Side-chain preferences of a minibinder against a DUF3990 domain-containing protein

The target is a DUF3990 domain-containing protein from Bacteroidaceae.

Target sequence: MSTLVYHGAADIVRKPLASYGRPDLDFGQGFYVTTLRSQAERWAQIVNLRLLRGTPYLNIYEIDMERIRQVYRCLHFETYNRDWLDFIVHSRKGLKPWQEYDFVEGGIANDRVVDTVESYIAGTMPAEIALGQLAQHQPNNQMCLLNQRLIDECLHFKECLPLSISQKGGKL

Starting minibinder sequence: HVLSPEEEKIENAIRVIVKLLKRITEALIAYYEEKAKKANGKERKIYEEIAKILKKILMLLQFYQTRGMYGEDQ

The binding outcomes below are judged from predicted structures, so both structures and outcomes are computed rather than measured.

The first step, K19D in helix 1 of the binder, is predicted to impair binding. Lys19 hydrogen bonds to target Ser119, whereas the aspartate variant cannot be placed reliably on the target. Ser119 lies near the target's Asp115 and Glu118, which may repel an added negative charge. The starting design remains the baseline, the best design so far.

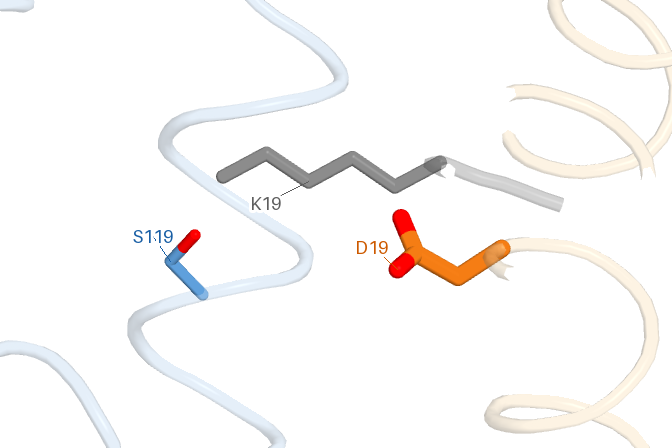
K19D beside target Ser119, with the old side chain in gray, the new one in orange and the target in blue. Each close-up shows one of several predicted models, with close polar atoms joined by dashes; a bond that most other predictions lack is treated as absent in the text.

For F63I, in helix 2, the model indicates essentially unaltered binding. Phe63 rests against target Trp43 and Ile46, and isoleucine keeps only the Ile46 contact. Small shifts elsewhere include new packing of binder Met69 against target Asn110 and Leu172. A branched hydrophobic side chain seems an adequate substitute for the ring, but the mutation is not kept.

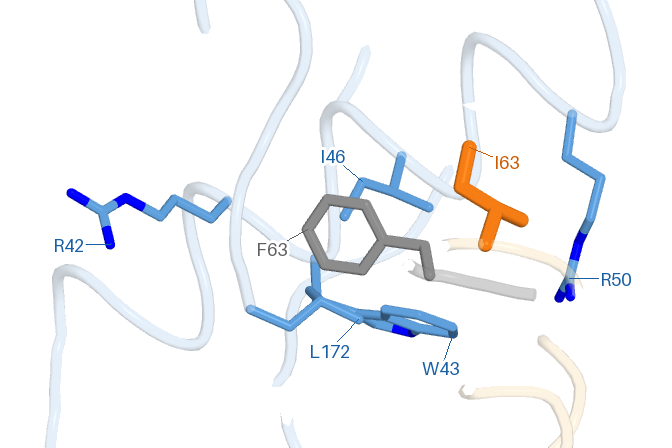
F63I with target Trp43, Ile46, Arg50 and Leu172.

With R67M introduced in the binder's C-terminal loop, predicted affinity falls. Arg67 sits close to target Arg22, so removing its charge might be expected to relieve repulsion, yet the variant has no dependable binding position. The contacts at this stage do not explain the loss, and the baseline keeps arginine.

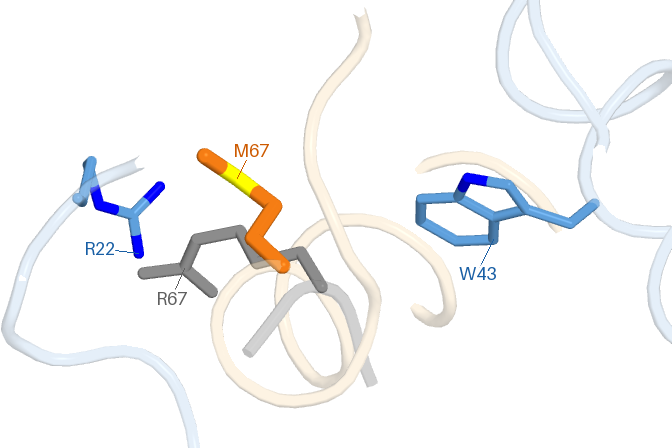
R67M with target Arg22 and Trp43.

If N12W is made in helix 1, the binder is expected to bind worse. Asn12 lies against target Ala122, and with tryptophan the arrangement of the complex becomes uncertain. This spot may suit a compact polar side chain better than a bulky ring. The mutation is dropped.

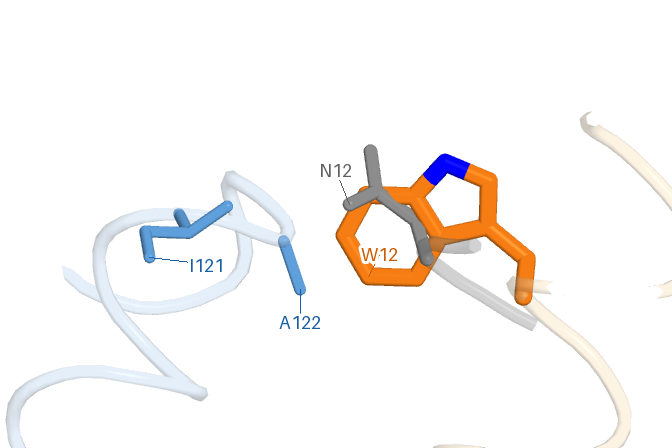
N12W with target Ile121 and Ala122.

K52D, in helix 2, is predicted to improve binding. Lys52 has no consistent contact with the target, while Asp52 just grazes target Lys168. Binder Phe63 gains packing with target Val47 and binder Met69 with target Thr34, although binder Tyr70 leaves target Ile108. Reversing the charge near a lysine may turn repulsion into attraction, though so faint a contact is thin evidence. K52D joins the baseline.

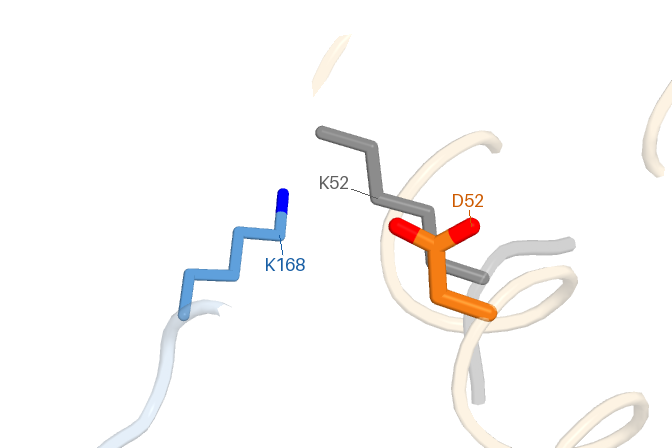
K52D with target Lys168.

Model output for N12I shows severely impaired binding. The contact of Asn12 with target Ala122 gives way to a complex with no reliable geometry. Isoleucine is close to asparagine in size, so bulk alone is an unlikely explanation at this position, and branching or lost polarity may matter. Asn12 stays.

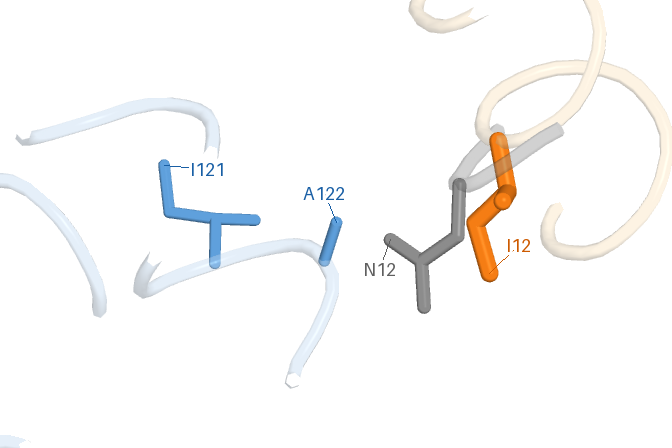
N12I with target Ile121 and Ala122.

With Q62R introduced in helix 2, computed affinity drops. Gln62 touches target Asp111, and arginine keeps that contact while adding a salt bridge. Binder Gln65 also gains a hydrogen bond to target Asp115. These apparently favorable changes do not account for the result, which cautions against judging a design by a new charge pair alone. The baseline is unchanged.

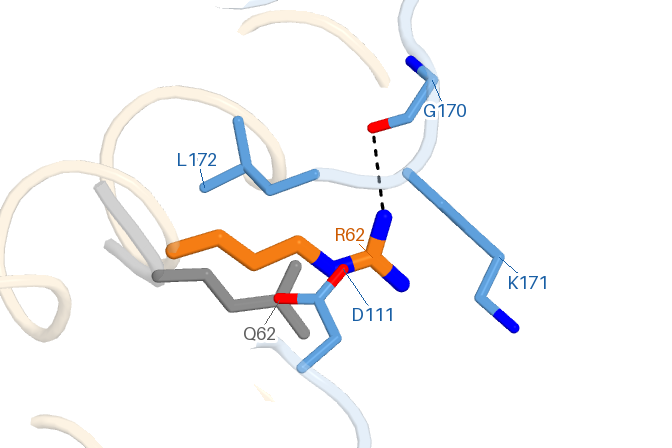
Q62R with target Asp111, Gly170, Lys171 and Leu172.

If Y70G is made in the C-terminal loop, the binder is predicted to bind better. Tyr70 leans on target Trp43, whereas Gly70 hydrogen bonds to it through the backbone, and neighboring Gly71 gains a main-chain hydrogen bond with target Ala10. Packing shifts too, with new contacts to target Leu49 and Leu172 and losses at Thr34, Val47 and Leu95. Glycine's flexibility plausibly lets the loop backbone settle closer to the target. Y70G is carried forward with K52D.

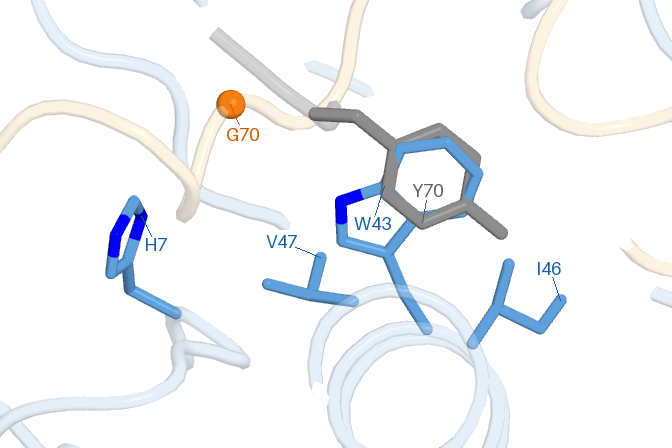
Y70G with target His7, Trp43, Ile46 and Val47.

R67D is expected to impair binding severely. In the current baseline, Arg67 forms a salt bridge with target Asp24, lies against target Leu25 and Arg92, and pairs its backbone with that of target Asp26, despite the nearby positive charges of target Arg22 and Arg92. The aspartate variant yields no trustworthy placement. A negative charge facing Asp24 would likely replace attraction with repulsion. The mutation is discarded.

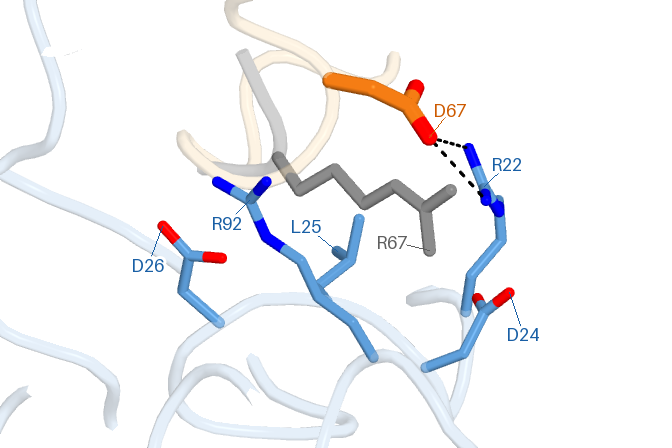
R67D with target Arg22, Asp24, Leu25, Asp26 and Arg92.

For K19I, the model indicates improved binding. The hydrogen bond from Lys19 to target Ser119 is replaced by packing of Ile19 against target Asp115, which also gains a hydrogen bond from binder Gln65. Binder Met59 and Gln62 lose contact with target Leu49 and Leu172, respectively. Together with K19D, this suggests that position 19 is better served by nonpolar packing than by either charge. K19I enters the baseline alongside K52D and Y70G.

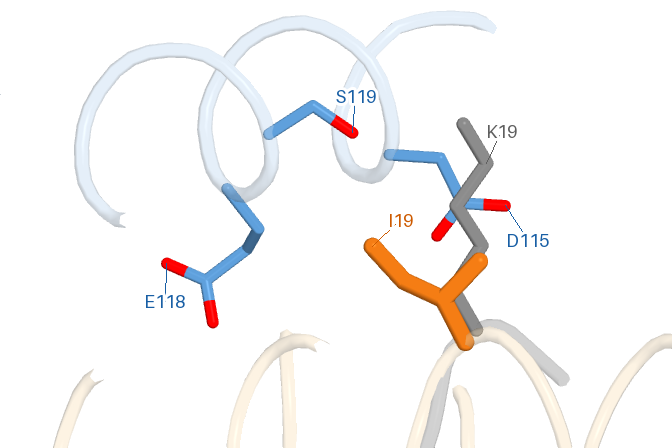
K19I with target Asp115, Glu118 and Ser119.

With N12Y introduced, predicted affinity falls sharply. Tyrosine keeps the contact of Asn12 with target Ala122 and also reaches target Ile121. Binder Ile19 and Lys22 gain contacts further along the helix, but the salt bridge from binder Glu8 to target Lys93 disappears. The ring may shift how helix 1 is seated, at a cost that the extra packing does not repay. Asn12 is retained.

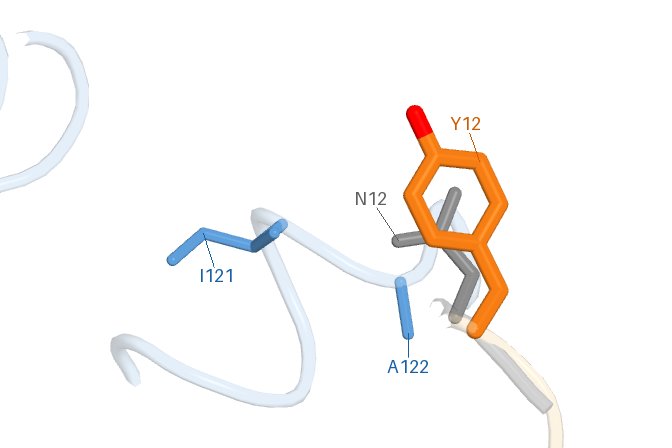
N12Y with target Ile121 and Ala122.

If R67P is made, the binder is expected to bind less well. Proline still touches target Arg92 but loses arginine's links to target Asp24, Leu25 and Asp26, and binder Gln62, Gln65 and Thr66 lose contacts as well. Proline has neither a positive charge nor a backbone amide hydrogen, and its rigid ring may distort the start of the loop. The baseline stands.

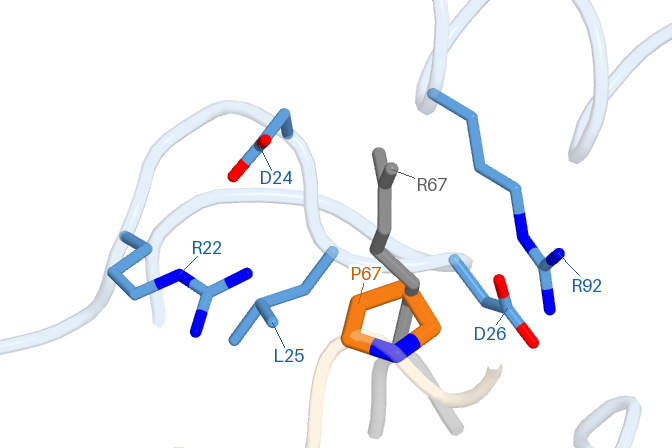
R67P with target Arg22, Asp24, Leu25, Asp26 and Arg92.

F63A is predicted to weaken binding. Phe63 now covers target Trp43, Ile46, Val47 and Arg50, while alanine only brushes Ile46 and Arg50. Binder Lys56, Met59 and Leu60 also give up contacts along the same target helix, although Met59 picks up target Leu49. A methyl group appears too small to fill this largely hydrophobic patch, and the mutation is not kept.

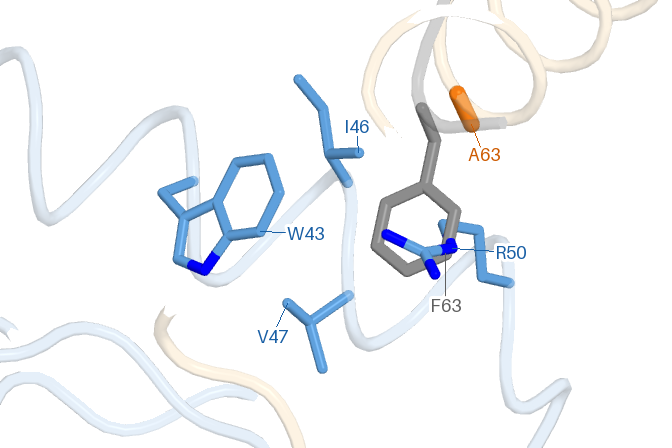
F63A with target Trp43, Ile46, Val47 and Arg50.

Model output for M69Y, in the C-terminal loop, shows about the same binding. Met69 nestles against target Gln39, Trp43 and Ile108, and its backbone hydrogen bonds to target Gln142. Tyrosine preserves all of this, adding packing with Gln142 and a hydrogen bond to target Asn140. The site seems to accept either large side chain, with no clear benefit from the added contacts. Met69 remains in the baseline.

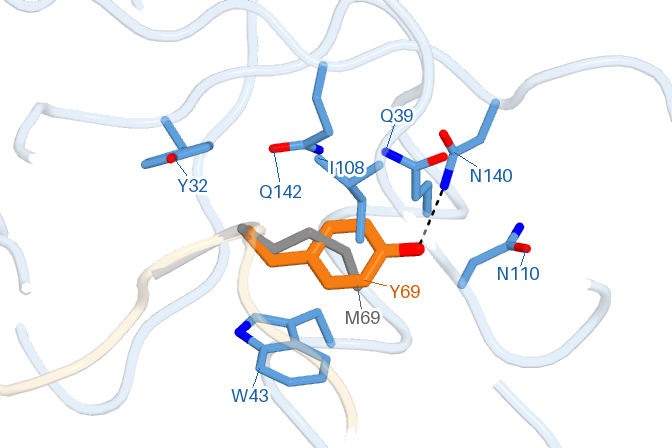
M69Y with target Gln39, Trp43, Ile108, Asn140 and Gln142.

With K22N introduced in helix 1, modelled affinity declines. The salt bridge from binder Lys22 to target Asp115 becomes an ordinary hydrogen bond. Binder Ile19 gains some packing, but binder Gly70 and Gly71 lose their backbone bonds to target Trp43 and Ala10. A long, positive side chain likely complements Asp115 better than a short amide does, though the losses in the loop may contribute. Lys22 stays.

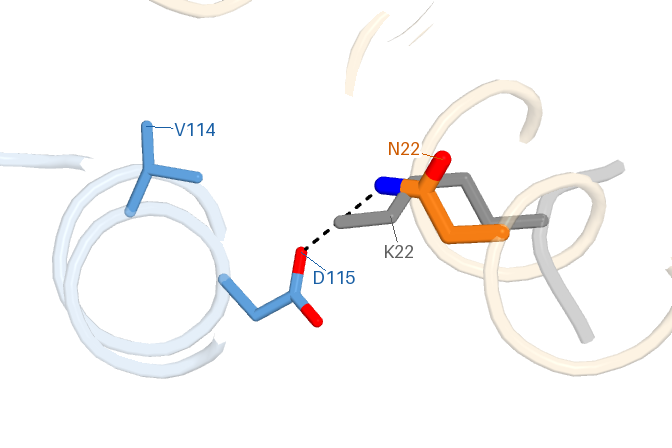
K22N with target Val114 and Asp115.

If N12K is made, the binder is predicted to bind worse. Lysine touches target Ala122 as asparagine does, but binder Glu8 again loses its salt bridge to target Lys93. Binder Arg15 and Arg23 also come close to the like charges of target Arg92 and Arg112, respectively. As with tyrosine, replacing Asn12 may unsettle the seating of helix 1. The mutation is set aside.

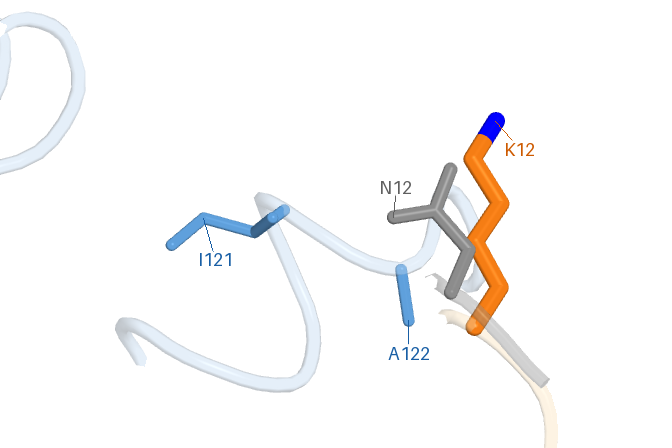
N12K with target Ile121 and Ala122.

R67Y is expected to impair binding. Tyrosine lies against target Leu25 and Trp43 and makes a backbone hydrogen bond to target Arg22, but it lacks arginine's bonds to target Asp24 and Asp26. Binder Thr66 and Met69 both lose their contact with target Trp43. The ring may displace these neighbors while failing to replace the charge pair. Arg67 is retained.

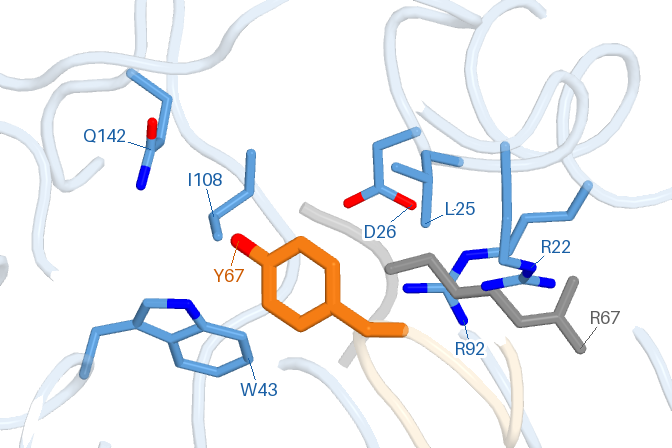
R67Y with target Arg22, Leu25, Asp26, Trp43 and Arg92.

For F63Q, the model indicates greatly impaired binding. Glutamine still meets target Ile46 and Arg50 and hydrogen bonds to the Ile46 backbone, but it gives up phenylalanine's contacts with target Trp43 and Val47. The adjoining loop gains some backbone bonds yet loses the salt bridge from binder Arg67 to target Asp24. Since isoleucine is tolerated on an earlier baseline and alanine costs less, a polar amide appears to suit this patch even less than a gap does. The baseline keeps Phe63.

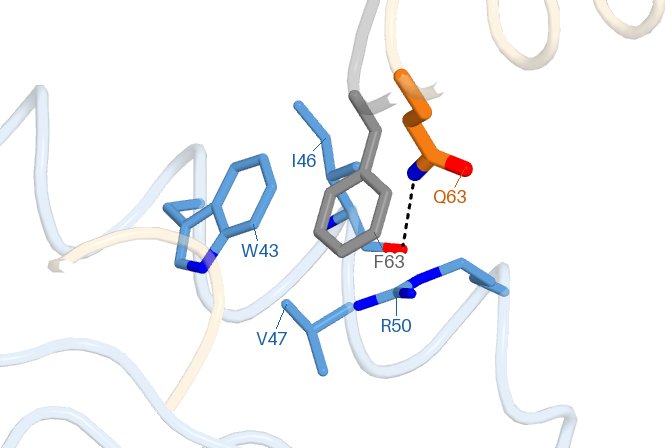
F63Q with target Trp43, Ile46, Val47 and Arg50.

The best design overall carries K19I, K52D and Y70G. It is predicted to bind far better than the starting design, and its interface is modelled with confidence.

Final sequence: HVLSPEEEKIENAIRVIVILLKRITEALIAYYEEKAKKANGKERKIYEEIADILKKILMLLQFYQTRGMGGEDQ

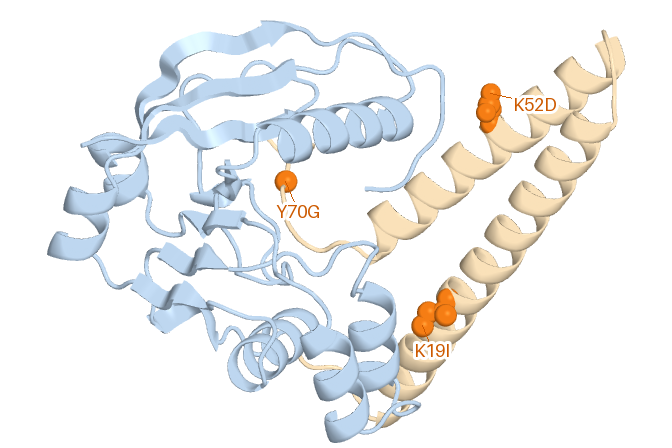
The final complex, with the target in pale blue, the binder in pale orange and the side chains that differ from the start as orange spheres.

On binder helix 1, the predictions favor small, polar Asn12 against target Ala122, nonpolar Ile19 against target Asp115, and positive Lys22 paired with the same aspartate. On helix 2, they favor a sizeable hydrophobic residue at position 63, phenylalanine or isoleucine, over the target patch around Trp43 and Ile46. They also prefer aspartate to lysine at binder position 52, near target Lys168, and glutamine to arginine at position 62.

In the binder's loop, the predictions favor Arg67, which reaches target Asp24 and outperforms every replacement tried, methionine or tyrosine at position 69, and glycine at position 70, where the backbone bonds to the target. The binder changes they advise against are bulky, hydrophobic or positive residues at position 12, an acid at 19, loss of the positive charge at 22 or 67, and a very small or polar side chain at 63.